The target is an IrrE N-terminal-like domain-containing protein, or possibly one domain of it.

Target sequence: MLSHNDIRIGFKKLGRKKVLGLAYKEENRIEIDSSLKGKDFINVTIHELLHILHPYLLEEEIDNSANVITHFLDKYGVIKTEENSNKIV

Starting nanobody, numbered sequentially along the chain: QVQLQESGGGLVQAGGSLRLSCAASGRTDSIRLMGWFRQAPGKEREFVATIMQFGSTTYYTDSVKGRFTISRDNAKNTVYLQMNSLKPDDTAVYYCAASLSLSGPISLAGKYDYWGQGTQVTVSS

The predicted pose of the binder on its target:
């Protein structure tokens, strides 16, 4: 079972293709587009983390799960983002 | 399952401004990206701008940066494109588009699942 200490995150301008994020399942590593801000950053980050934690889930299942989680975190004000405060740490 | 309705197109002189609106209806909770493409006569449909679901992140094609601003009003499920300092080269049919997915390149038309009917923008010299 993976913990947060087993997963690496990187930030890049994700190329000419302008994808929002990538998950490297065999490396336990994600890359996030450096232009992402606020709650959109949270949503994409959760999305890519779910690819690492649940590598056999369908893209649709991961997308929906990340969106639901982000919506509830946003709705109940549990976290702050750069648009409201300092960046997430 | 999602319907998009554009408005705000028209004729304007170079240097002028227009604001386009795109109202979304149906299963709007499924929308991850909303944006604008444009198509001039004889050209391929090209990416203009997109805004992500939560409104904090926007992307623009290079030729419109600093002149166009995309924004959204989530309470109205409406996305706006404020177009300033318009040039004759901005003349096109502008299409609103929506994607249900975060995956794939945001600047490719094939990523977008739903499209509006288009609104004409004509910029005279």
């Amino acid at each position: 079972m993976l913990s947060h200490n087993d997963i690496r995150i990187g930030f890049k301008k994700l190329g000419r293709k302008k994808v929002l994020g990538l998950a490297y399942k065999e490396e336990n590593r994600i890359e996030i587009d450096s232009s992402l801000k606020g709650k959109d950053f949270i949503n994409v980050t959760i999305h890519e983390l779910l690819h690492i934690l649940h590598p056999y889930l369908l893209e649709e299942e991961i997308d929906n799960s990340a969106n639901v989680i982000t919506h509830f975190l946003d709705k109940y004000g549990v976290i702050k983002t750069e648009e409201n405060s300092n960046k997430i740490v | 399952q999602v319907q998009l309705q554009e408005s705000g197109g028209g004729l304007v002189q170079a240097g002028g401004s227009l604001r386009l609106s795109c109202a979304a209806s149906g299963r709007t909770d499924s929308i991850r990206l909303m944006g604008w493409f444009r198509q001039a006569p004889g050209k391929e449909r090209e990416f203009v701008a997109t805004i992500m679901q939560f409104g904090s992140t926007t992307y623009y094609t290079d030729s419109v940066k600093g002149r166009f601003t995309i924004s959204r009003d989530n309470a109205k499920n409406t996305v706006y494109l404020q177009m300033n300092s318009l040039k004759p080269d901005d003349t096109a049919v502008y299409y609103c588009a929506a994607s249900l997915s975060l995956s794939g390149p945001i600047s490719l038309a094939g990523k977008y699942d739903y499209w509006g009917q288009g609104t004409q923008v004509t910029v005279s010299s």

Nothing here was tested at the bench; all structures and effects on binding are computed.

## Round 1

Is binding better after P105->R + S107->D in CDR3, or not?

Result: Better, as predicted, and both carry forward. Position 105 moves from target V19 to K18, and D107 packs against K18, which serine only grazed. An acid plausibly suits that lysine, though neither substitution is tested alone.

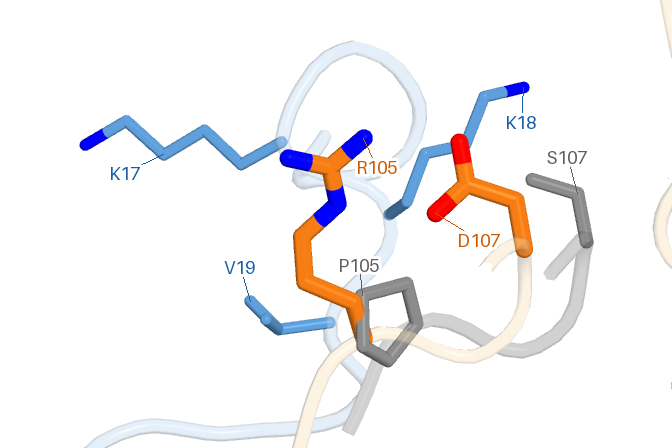
P105->R + S107->D near target K18 and V19, with old side chains gray, new ones orange and target residues blue. Each close-up shows one of several predicted models, with close polar atoms joined by dashes; some don't hold up in repeat predictions, and the text doesn't count them.

## Round 2

How would you characterise the impact of F54->H + S56->I in CDR2 on the bound state?

Result: Its predicted stability is essentially unaltered, so the best design so far stands. H54 keeps only target K39 of phenylalanine's four partners, and I56 loses serine's hydrogen bonds to target K37 and D40. New bonds from binder T57 and S101 may compensate.

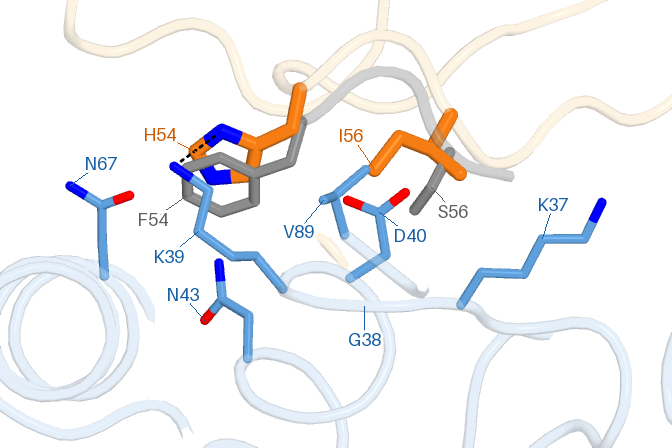
F54->H + S56->I beside target K37, K39 and D40.

## Round 3

Is T57->I + R105->L + D107->F worth synthesizing for tighter binding?

Result: No, it is predicted to bind far worse, with no reliable placement on the target. Binder T57 hydrogen-bonded to the target's K37 backbone, while R105 and D107 lay against K18. Three hydrophobic replacements may suit these polar surroundings poorly.

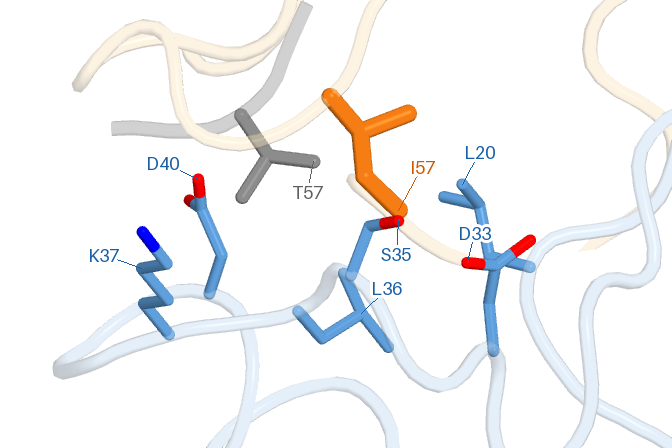
T57->I near target L36, K37 and D40.

## Round 4

What does G55->F + D107->Q do to binding?

Result: It greatly weakens predicted binding, leaving no trustworthy complex. Binder G55 only brushed target D40, and a ring may not fit there. Glutamine also removes the negative charge beside target K18.

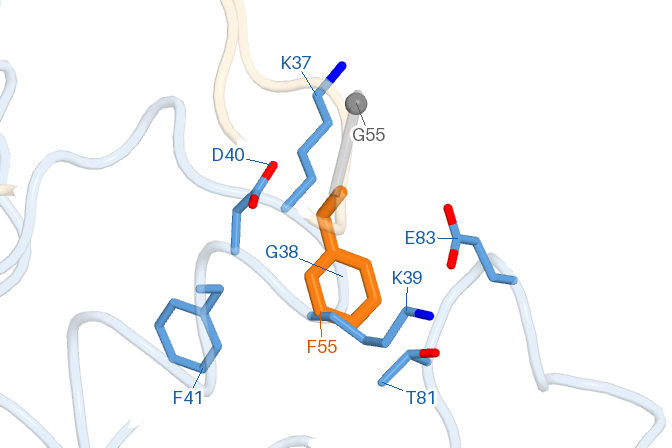
G55->F laid onto the earlier pose, near target K37 and D40.

## Round 5

Is binding better after F54->Y + G55->T + Y59->N in CDR2, or not?

Result: Far better in the prediction, and all three carry forward. The binder shifts, with Y54 lying along target K37 through D40, away from N43 and T70. T55 hydrogen-bonds to target D40 through both backbone and side chain. N59 trades tyrosine's contacts with target L20 and D33 for hydrogen bonds to K18 and the G15 backbone. Binder R32 gains a salt bridge to D40. Better polar pairing probably helps, but the credit is shared.

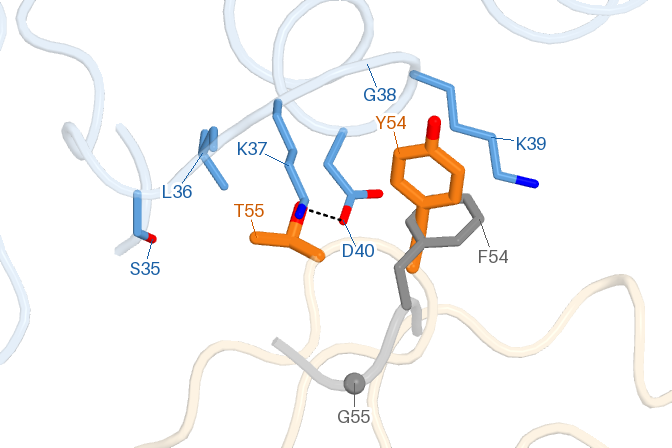
F54->Y + G55->T along target K37 through D40, with the old binder laid onto the new pose.

## Round 6

How does T57->I + L102->P affect the bound state?

Result: It is strongly destabilised in the model. I57 still packs on target S35, adding L36, but loses threonine's hydrogen bond. In CDR3, P102 touches target V44 and N43 but gives up L20 and D40, suggesting proline cannot match leucine's reach.

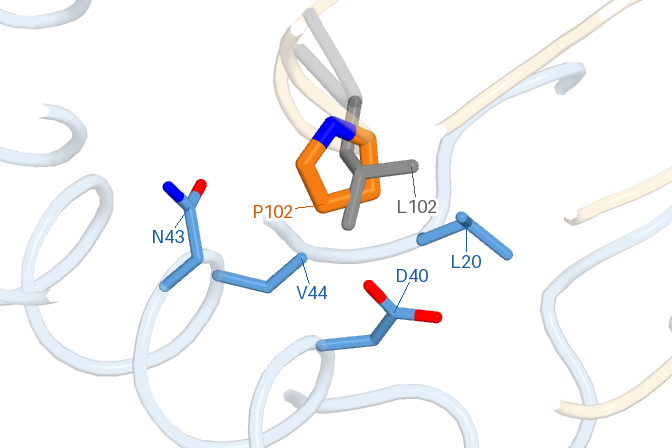
L102->P among target L20, D40, N43 and V44.

## Round 7

Is T55->G + S103->H worth making for tighter binding?

Result: No, expect far weaker binding. G55 retains only the backbone hydrogen bond to target D40. H103 meets target E59, abandoning serine's contact with H47 and bond to D63. The binder moves and its R32 salt bridge breaks, so the damage appears to spread.

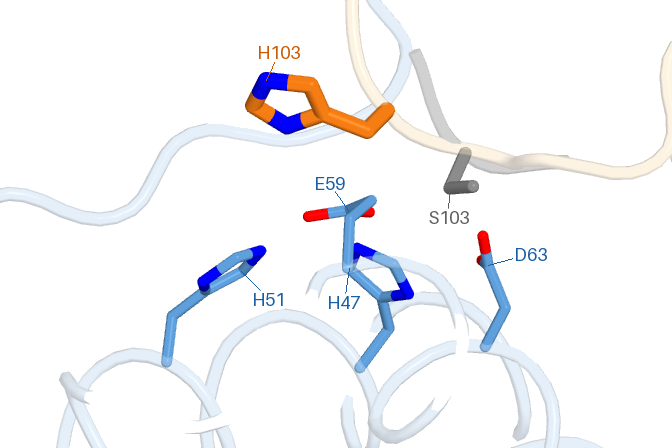
S103->H near target H47, E59 and D63.

## Round 8

What does L100->E + D107->G in CDR3 do to binding?

Result: Predicted binding weakens sharply, and no dependable pose emerges. Binder L100 hardly reached target N67, so its contacts explain little. Glycine removes the side chain that rested on target K18, a possible cause.

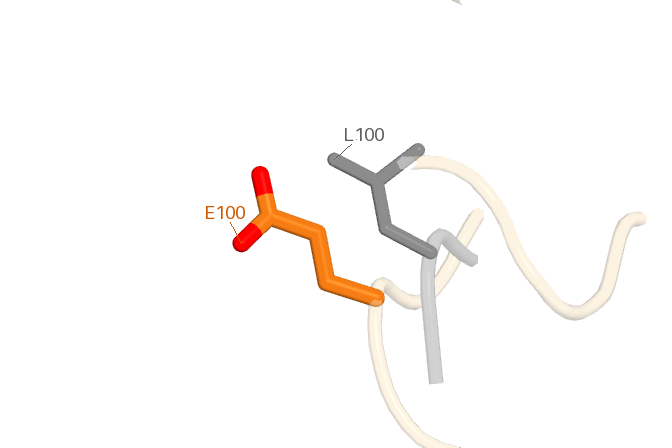
Close-up of binder substitution L100->E.

## Round 9

Is binding better after Y54->K + T55->E, or not?

Result: Not better; it is predicted to be far worse, without a credible pose. K54 would replace the ring with a positive charge near target K37 and K39. E55 would put an acid where threonine bonded to target D40. Both risk repulsion.

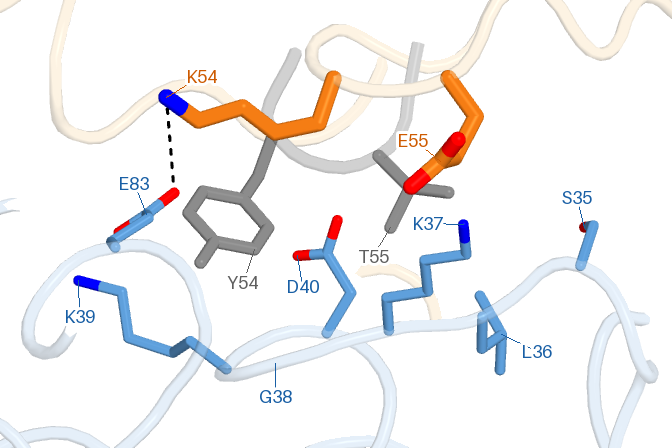
Y54->K + T55->E beside target K37, K39 and D40.

## Round 10

How would you characterise the bound state after Y54->S + G104->A + R105->G?

Result: Severely destabilised, by prediction, with no convincing arrangement. The binder loses the ring along target K37 through D40 and the arginine against K18 and V19. Alanine may also restrict the CDR3 backbone at position 104, which only skimmed the target.

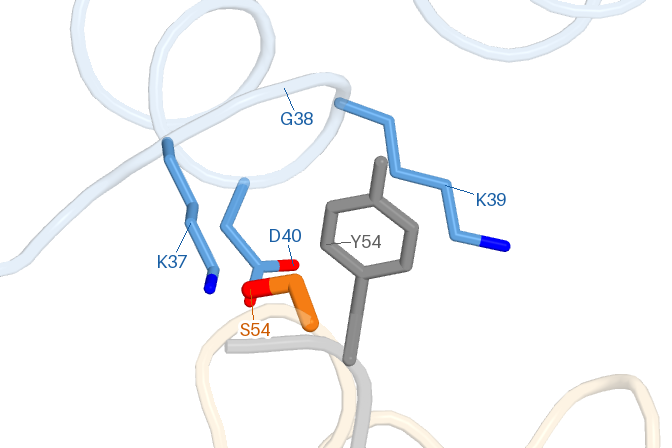
Y54->S laid onto the earlier pose, along target K37 through D40.

## Round 11

Would M52->W + S103->T + G104->L be worth synthesizing for tighter binding?

Result: No, computed binding is far worse and the binder's position is uncertain. In CDR2, M52 nestled among target L20, L36 and D40, where tryptophan may be too large. Both CDR3 substitutions add bulk too, including beside target H47 and D63.

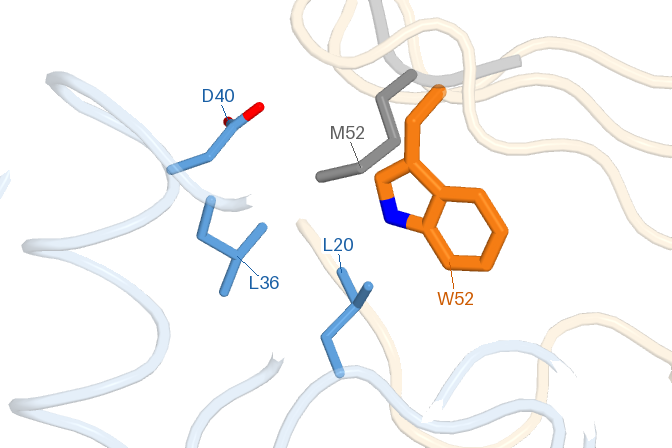
M52->W among target L20, L36 and D40.

## Round 12

What does R32->K + S103->G do to binding?

Result: It strengthens predicted binding, and both carry forward. In CDR1, K32 gives up arginine's salt bridge to target D40 and hydrogen bond to N43, while G103 loses the bond to D63. Those losses cannot explain the gain. Glycine may let CDR3 settle, since binder L100, S101 and L102 gain contacts with target N67, D63 and N43, respectively.

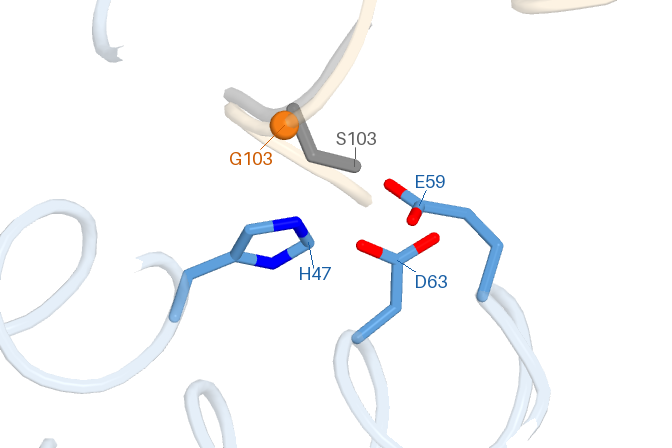
S103->G near target H47, E59 and D63.

## Round 13

Is binding better after Y54->D + T55->L, or not?

Result: Not better; the model rates it worse. D54 loses tyrosine's packing on target G38 and K39 and sits near the like-charged D40. L55 packs on target L36 and D40 but loses threonine's hydrogen bonds. Both seem poor partners for that aspartate.

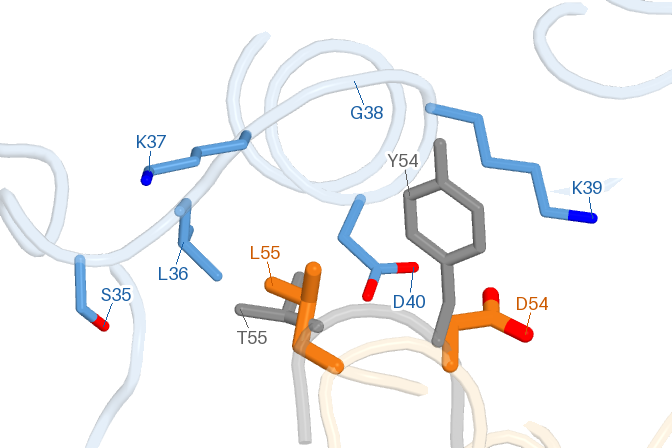
Y54->D + T55->L near target L36, K39 and D40.

## Round 14

What is the impact of Y54->F + L102->S + G104->I on the bound state?

Result: It is heavily destabilised in the prediction, with no secure pose. Earlier designs accommodated F54, so suspicion falls on CDR3. Serine would forfeit much of leucine's packing on target L20, D40, N43 and V44, and isoleucine may crowd the loop.

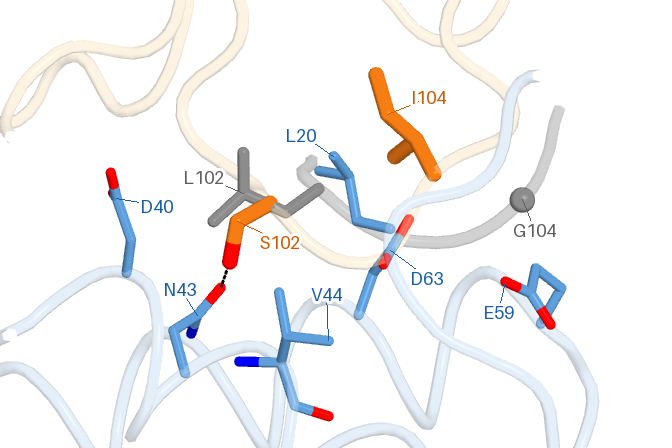
L102->S + G104->I near target L20, V44 and E59.

## Round 15

Is N59->V + G103->I worth synthesizing for tighter binding?

Result: No, it is expected to bind far worse. V59 packs on target K18 but loses asparagine's hydrogen bonds to K18 and G15. I103 gains packing on target V44 and H47, yet binder L100 and S101 lose their contacts with N67 and D63. The added bulk may displace its neighbours.

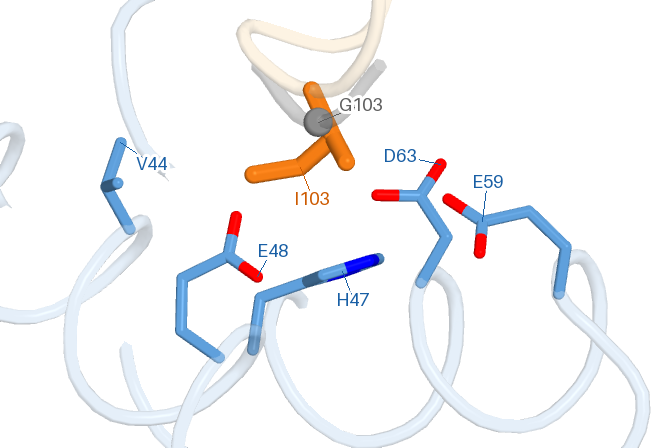
G103->I beside target V44, H47 and D63.

## Round 16

What does M52->T + T57->M in CDR2 do to binding?

Result: It strengthens computed binding, and both carry forward. T52 gives up target L20 and L36 but hydrogen-bonds to D40. M57 loses threonine's bond to target S35 and spreads across L20, D33, S35 and L36. The pair appears complementary, with methionine covering the leucines that position 52 vacates.

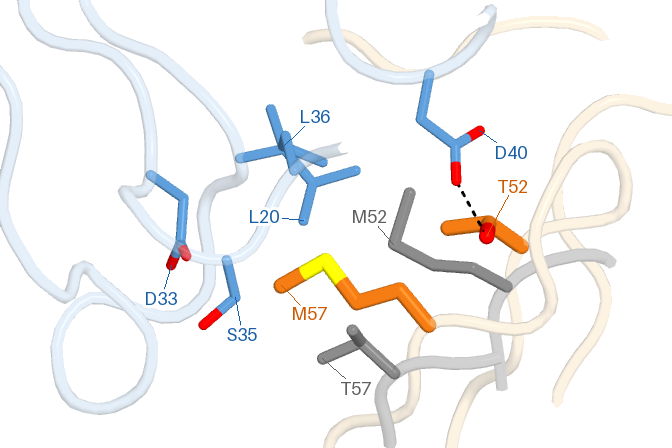
M52->T + T57->M near target L20, S35, L36 and D40.

## Round 17

Is binding better after T52->R + Y54->K + D107->Y, or not?

Result: Not better; predicted binding is far worse, with no reliable complex. Arginine could pair with target D40 but may not fit threonine's space. The binder also loses its ring against target K39, D40, N43 and T70, and its acid beside K18.

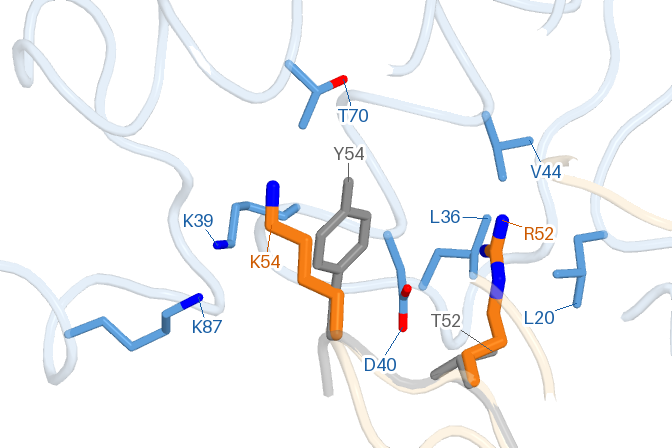
T52->R + Y54->K laid onto the earlier pose, near target K39, D40 and T70.

## What the predictions favor

The best design comes from round 16, with a confidently modelled interface and far better predicted binding than the start.

Final sequence: QVQLQESGGGLVQAGGSLRLSCAASGRTDSIKLMGWFRQAPGKEREFVATITQYTSMTNYTDSVKGRFTISRDNAKNTVYLQMNSLKPDDTAVYYCAASLSLGGRIDLAGKYDYWGQGTQVTVSS

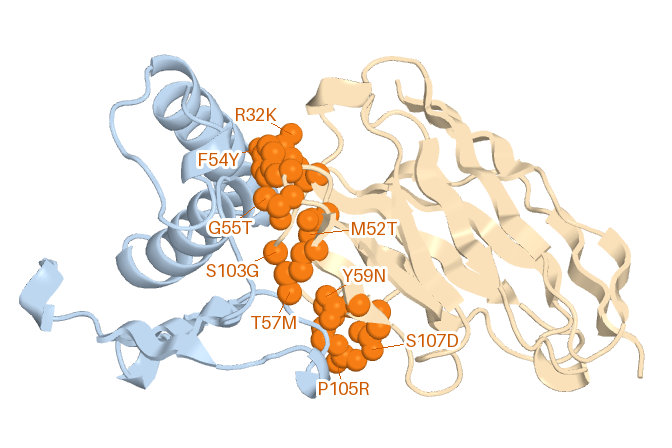
The final complex, with the target pale blue, the binder pale orange and side chains changed from the start as orange spheres.

The predictions favor small hydrogen-bonding partners for target D40, supplied by binder T52 and T55, with an aromatic ring at 54 covering target K39, D40, N43 and T70. They favor flexible hydrophobic side chains nearby, with binder M57 on target L20 and L36, and L102 on L20 and V44. Along the target's K18 and V19 loop, they favor binder R105 and D107, with I106 bonding backbone to backbone. Glycines at binder 103 and 104 may help L100 and S101 reach target N67 and D63.

The predictions disfavor charge at binder 54, large side chains at 52, 55, 103 or 104, isoleucine at 57, and replacing L102 or D107. Every substitution came with others, so these preferences remain inferences from combinations.